# Side-chain chemistry at the interface between a minibinder and a DUF4219 protein

A surface that mixes methionine, proline and aromatic rings with polar and charged groups poses a double problem: a binder must cover the hydrocarbon while compensating any polar group it takes out of water. The DUF4219 domain-containing protein from *Neoarthrinium moseri* presents such a site, approached here by a 67-residue minibinder with two helices joined by a loop. All structures and outcomes are computed, and no judgement of binding has been checked by experiment.

Target sequence: MEAVPCLLGSRNYMQWAVGLRLALQVLGLWYTIDSSCDFNTASDDPHSDKKLALAVIRGKLGIRILVYSWFAKSPRAIWVMGKMYGDMAPTAQLGLACALSEIQRVQYDSTAEFIDAFATLLRRMKVAGFEPMPWLLVERLIAATRMVFPELRARIECARMARNGRLPGFEEMALMLRGLEFARTNRG

Starting binder: SNLTQEEKDDIRLEELKAQAAEVQAKIDALWKIYRKNGSLTDAEKALYLALLDEKFSLYRQMIKVAS

Predicted starting complex, target first:
Amino acid sequence: MEAVPCLLGSRNYMQWAVGLRLALQVLGLWYTIDSSCDFNTASDDPHSDKKLALAVIRGKLGIRILVYSWFAKSPRAIWVMGKMYGDMAPTAQLGLACALSEIQRVQYDSTAEFIDAFATLLRRMKVAGFEPMPWLLVERLIAATRMVFPELRARIECARMARNGRLPGFEEMALMLRGLEFARTNRG
Amino acid sequence: SNLTQEEKDDIRLEELKAQAAEVQAKIDALWKIYRKNGSLTDAEKALYLALLDEKFSLYRQMIKVAS
Repeated sequence: MEAVPCLLGSRNYMQWAVGLRLALQVLGLWYTIDSSCDFNTASDDPHSDKKLALAVIRGKLGIRILVYSWFAKSPRAIWVMGKMYGDMAPTAQLGLACALSEIQRVQYDSTAEFIDAFATLLRRMKVAGFEPMPWLLVERLIAATRMVFPELRARIECARMARNGRLPGFEEMALMLRGLEFARTNRG
Repeated sequence: SNLTQEEKDDIRLEELKAQAAEVQAKIDALWKIYRKNGSLTDAEKALYLALLDEKFSLYRQMIKVAS
């Protein structure tokens, strides 16, 4: 328990969550949070276990967070409250939005490496709950490649006209970029 | 009232979270329009960009309060 920090916010959520979960598992109390084991519990006194688990979790909340714990009646409720204050979504979404605005083809040795990095960024954004609309994705990709492939916008517009105005997906645009790179390296 | 700095920060953080939730609801409404229509008007695109800017401005304020 002494190795578990008090939860202060998103910066120490992982240390708090990992340490506290391990401590509750060692104390035989983790079942009071994880409902997957609630059928036929082996505890001698589940009510006392829940009270102890609640007190243990409260003892590891920083003062800013502790004031919101007074109405939490169960170990699971206060654990979820800790997760809410440790939620990385605002920090993660802001960092990913900055990365999307800053990514440029010229930062990479090859078009293939750029495509991989852009795709990884989009996957991370989806996981973090921040998915750009397809038209914004297109505009960002055009802007990120403009210094090397200024003709990408024209390729995308031609594809849209051939598809009754429907925007190409990322994989189709990645193929366009690979084709433009091939043409560039073979023009001499 | 003599609130501690920690209590002031918690109140401010909850205010910012509520504002960000309102902005997110408007973003979600534009996503619903996009899914239904397959597109947004130019005015709706401008609104979407403005709402994203507002959301991330609120996120920067939240991070500043928490730091």

Each step makes one change to the current lead, initially the starting binder, and is judged against it.

## The second helix and its neighbour across the loop

The first step changes binder Tyr48 to Leu, and the modelled interface deteriorates sharply. From the second helix, tyrosine lies against target Met133 and Trp135 and hydrogen-bonds to the Met133 backbone. With leucine, no reliable complex is predicted. Leucine has neither the ring nor the hydroxyl, and either loss could be responsible.

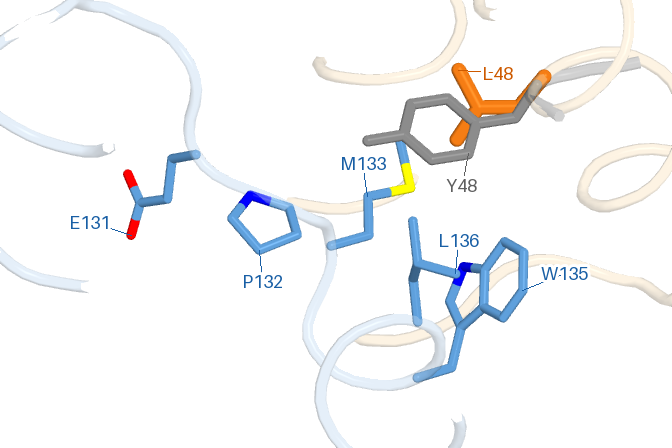
Tyr48 to Leu near target Met133 and Trp135, with the old side chain gray, the new one orange and target residues blue. Each close-up shows one of several predicted models, with close polar atoms joined by dashes; a bond that most other predictions lack is treated as absent in the text.

Changing Ala66 to Val, at the end of that helix, makes no appreciable difference in silico. Alanine has no persistent partner, whereas valine reaches target Val80. This small hydrophobic contact apparently adds little, and alanine stays.

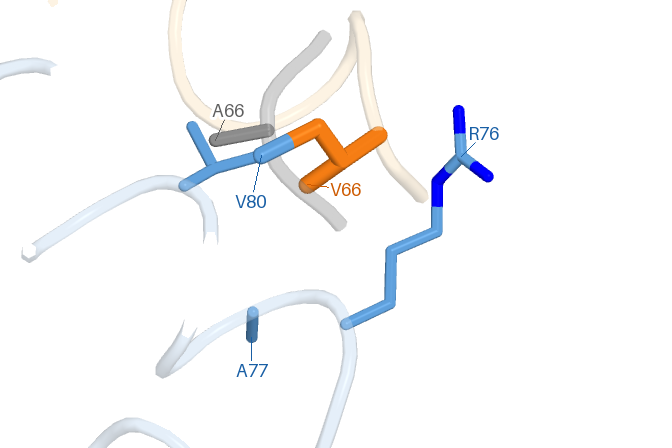
Ala66 to Val beside target Arg76, Ala77 and Val80.

Tyr34 to Ile, late in the binder's first helix, underperforms by a wide margin. Tyrosine rests on target Met133 and Pro134, but the isoleucine variant cannot be placed with confidence. A broad ring probably covers these residues in a way that a short, branched chain cannot.

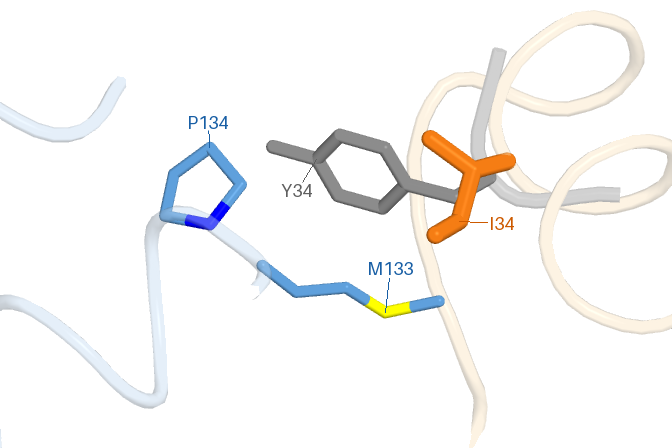
Tyr34 to Ile beside target Met133 and Pro134.

## The early first helix

With binder Ile11 changed to Asp, predicted performance is essentially level. Neither residue touches the target consistently, which may explain why swapping hydrocarbon for charge is tolerated even though the binder shifts position. The change is not kept.

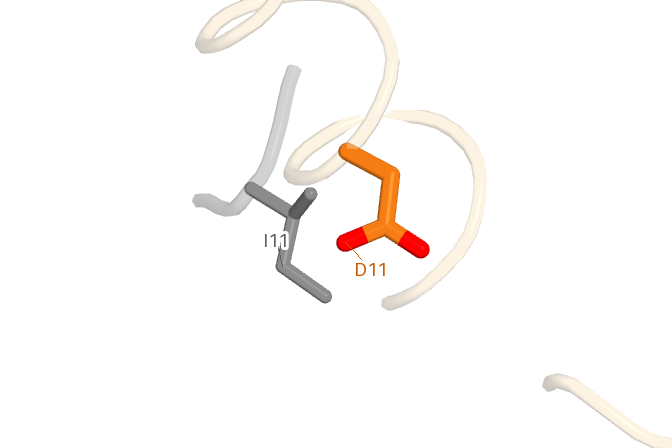
Ile11 to Asp, with no target residue close enough to draw.

Glu14 to Asp likewise leaves the modelled interface about as good as before. Both acids lack a steady partner. Elsewhere, binder Ile63 meets target Met84, while binder Glu6 approaches the like charge of target Asp34. These effects may offset each other or simply be minor, and the current lead stands.

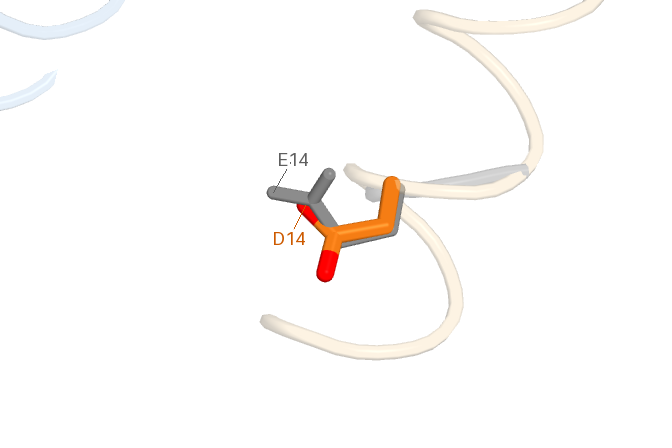
Glu14 to Asp, with no target residue in drawing range.

## Aromatic contacts on both helices

When binder Phe56 is changed to Ser, the modelled interface deteriorates. Phenylalanine, midway along the second helix, contacts target Gln93, Leu94, Ala97 and Phe130, while serine only grazes Leu94. The binder moves and its Asp10 forms a salt bridge with target Arg76, but this apparently cannot replace the lost nonpolar cover.

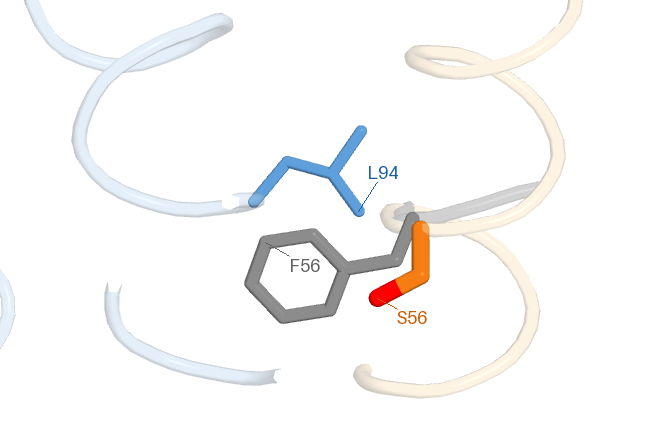
Phe56 to Ser beside target Leu94.

Binder Tyr34 to Arg underperforms heavily in silico. The tyrosine's contacts with target Met133 and Pro134 give way to no dependable binding arrangement. Arginine has ample length but is flexible and charged, so together with isoleucine it suggests that an uncharged ring suits this spot.

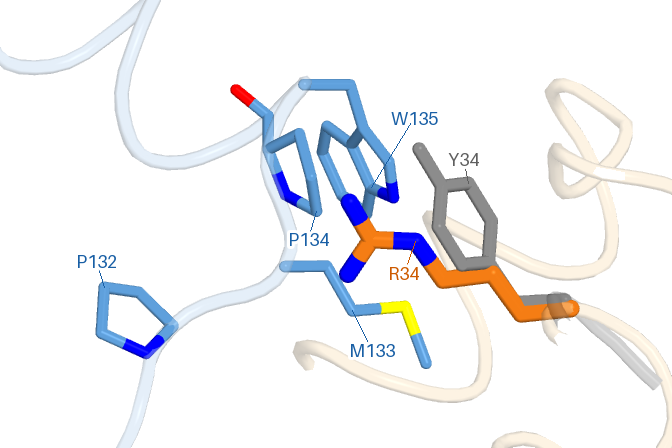
Tyr34 to Arg beside target Pro132, Met133, Pro134 and Trp135.

Glu6 to Trp, near the binder's amino terminus, performs on a par with the current lead. Glutamate has no steady contact in that model; tryptophan settles against target Trp79, and binder Ile63 again reaches target Met84. The contacts do not explain why this extra packing brings no gain, and the change is dropped.

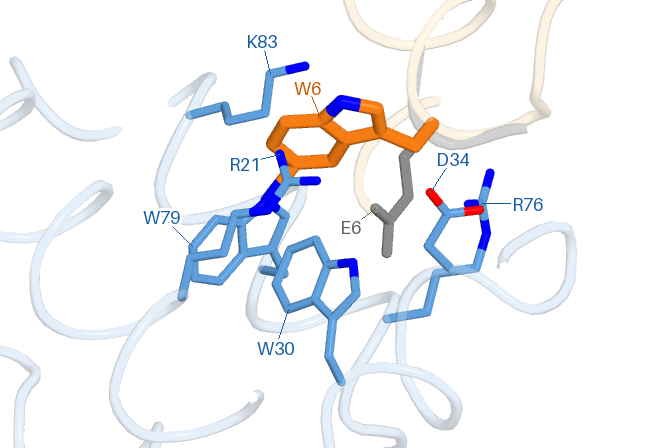
Glu6 to Trp among target Arg21, Trp30, Asp34, Arg76, Trp79 and Lys83.

Changing binder Phe56 to Glu underperforms in silico. Of phenylalanine's four partners, only target Leu94 remains, although binder Tyr59 gains a hydrogen bond to target Gln93. As with serine, the likely cost is the missing ring, here perhaps compounded by charge beside a hydrophobic patch.

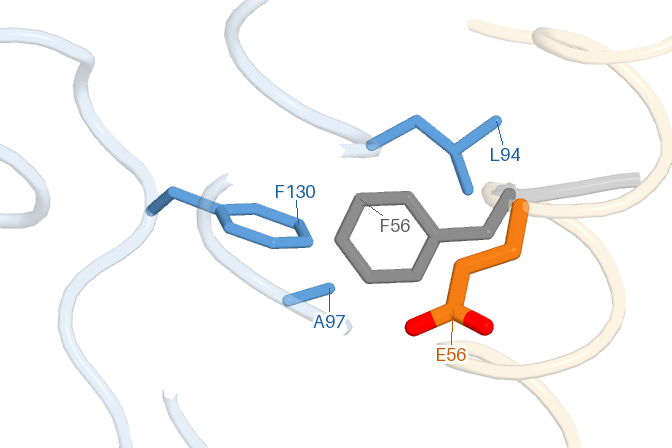
Phe56 to Glu beside target Leu94, Ala97 and Phe130.

## The connecting loop

The next step changes binder Leu40 to Asn, and the modelled interface improves greatly. Leucine leans on target Met133, whereas asparagine hydrogen-bonds to target Trp135. Binder Tyr34 now also reaches Trp135, and binder Trp31 gains target Glu131. The compact amide plausibly anchors the loop and lets neighbouring rings sit closer, outweighing a new like-charge approach between binder Glu6 and target Asp34. This variant becomes the current lead.

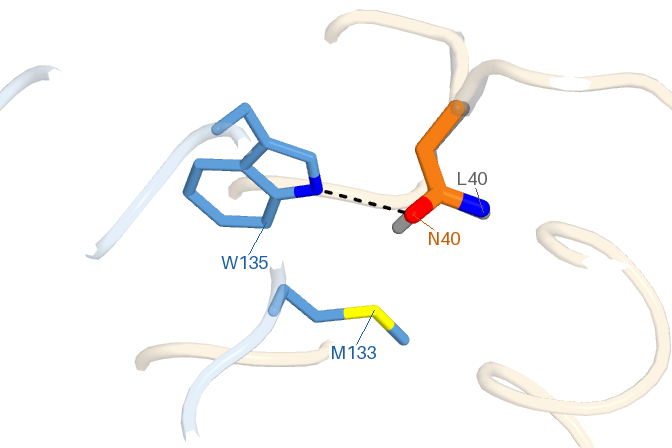
Leu40 to Asn beside target Met133 and Trp135.

When that Asn40 is changed to Met, the design underperforms in silico. Methionine touches both target Met133 and Trp135, but the hydrogen bond disappears, as does the contact between binder Tyr34 and Trp135. Since leucine also trails asparagine, a well-placed polar group seems to matter more here than hydrophobic bulk. Asn40 is retained.

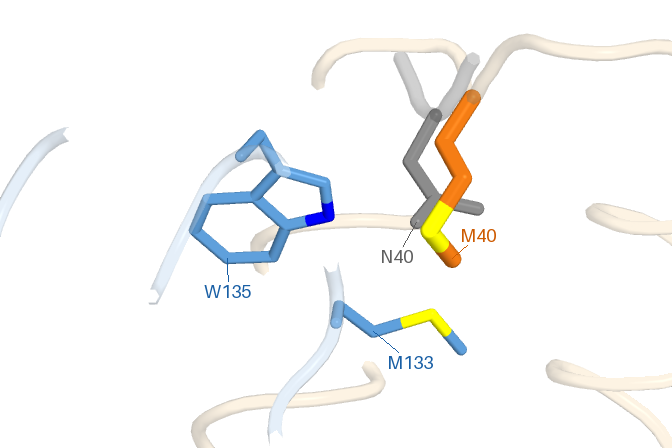
Asn40 to Met beside target Met133 and Trp135.

## Charged residues along the two helices

Binder Asp10 to Ile outperforms the current lead in silico. This first-helix aspartate forms a salt bridge with target Lys83, while isoleucine merely brushes target Tyr13. So slight a contact hardly explains the gain. Binder Glu6 does, however, stop crowding target Asp34, so relief of repulsion may contribute, as may isoleucine's greater compatibility with a helix. Ile10 joins Asn40 in the current lead.

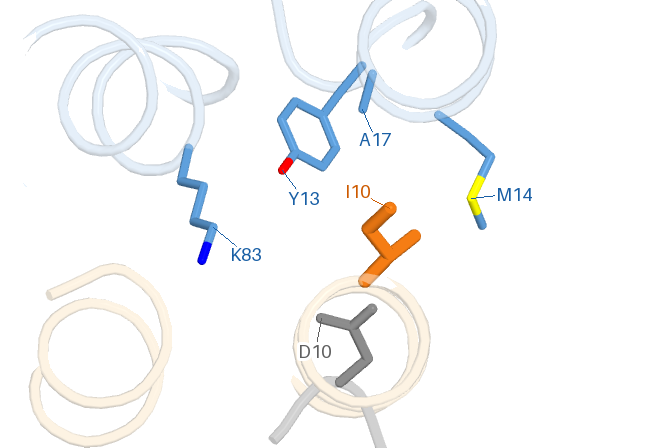
Asp10 to Ile near target Tyr13, Met14, Ala17 and Lys83.

Next door, binder Asp9 to Gln leaves predicted performance much the same. A salt bridge with target Lys83 is exchanged for a glancing contact with target Tyr68, and the binder repositions. The ion pair appears dispensable, as exposed ones often are, but nothing is gained and Asp9 stays.

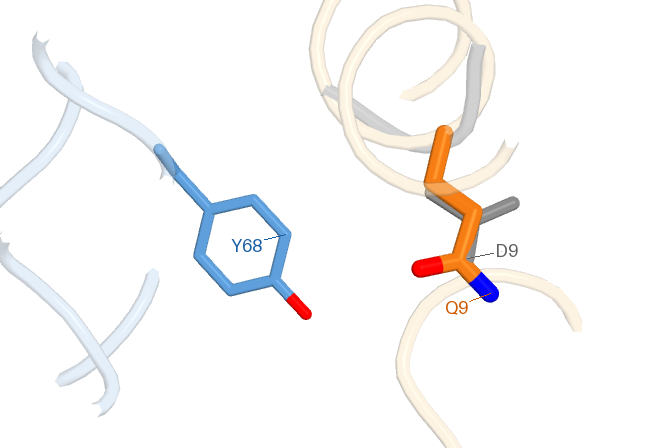
Asp9 to Gln beside target Tyr68.

With Lys45 changed to Leu, early in the binder's second helix, the modelled interface deteriorates severely. Lysine lies against target Trp135, whereas leucine yields no trustworthy placement of the binder. Lysine's long chain can stretch across an indole ring and its charge can attract the ring face. Leucine may lack the reach, the charge or both, and it is not adopted.

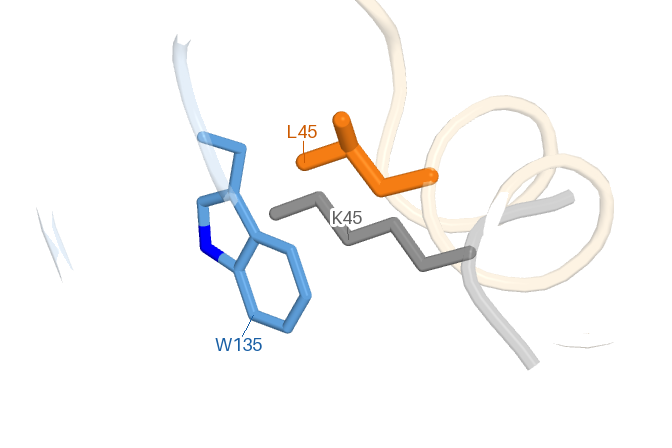
Lys45 to Leu beside target Trp135.

Glu7 to Met, in the binder's first helix, is roughly neutral in silico. Glutamate only skims target Arg21, and methionine finds no lasting partner as the binder shifts. There is apparently little to lose here, and the current lead is unchanged.

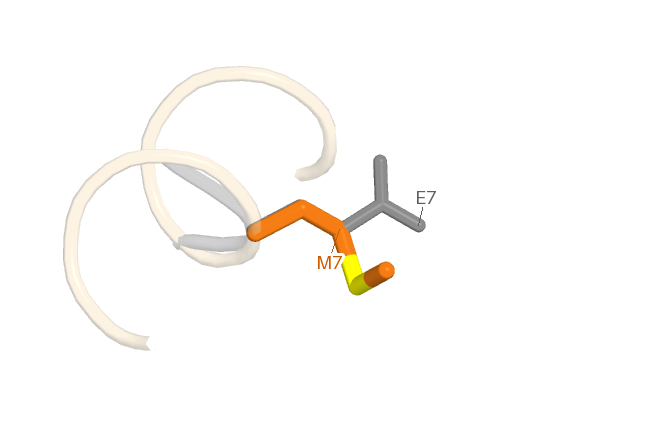
Glu7 to Met, with no target residue near enough to show.

## The resulting design and the preferences of the site

The best design carries two changes, Leu40 to Asn and Asp10 to Ile. It far outperforms the starting binder in silico, and its interface is predicted with confidence.

Final binder: SNLTQEEKDIIRLEELKAQAAEVQAKIDALWKIYRKNGSNTDAEKALYLALLDEKFSLYRQMIKVAS

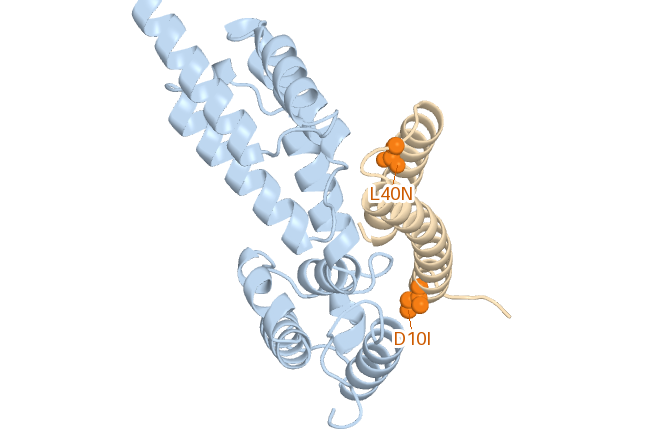
The final complex, with the target pale blue, the binder pale orange and the side chains of Ile10 and Asn40 as orange spheres.

The predictions favor a binder that closely surrounds the target segment from Met133 to Trp135. This calls for tyrosine rings at binder positions 34 and 48, the latter hydrogen-bonding to the Met133 backbone, a long lysine at 45, and a small hydrogen-bonding amide at 40. Binder Trp31 and Leu49 complete this cluster, though neither is varied here. A second patch, around target Leu94, Ala97 and Phe130, favors a large nonpolar ring at binder position 56.

The early first helix is more permissive. Isoleucine is preferred to aspartate at 10, but the changes tried at 6, 7, 9, 11 and 14, like that at 66 on the other helix, have little predicted effect. The models argue against replacing the interface rings with branched, small or charged side chains, and against assuming that more hydrophobic is better at 40 or 45. An extra salt bridge or contact at the periphery is, by itself, a poor guide to predicted binding.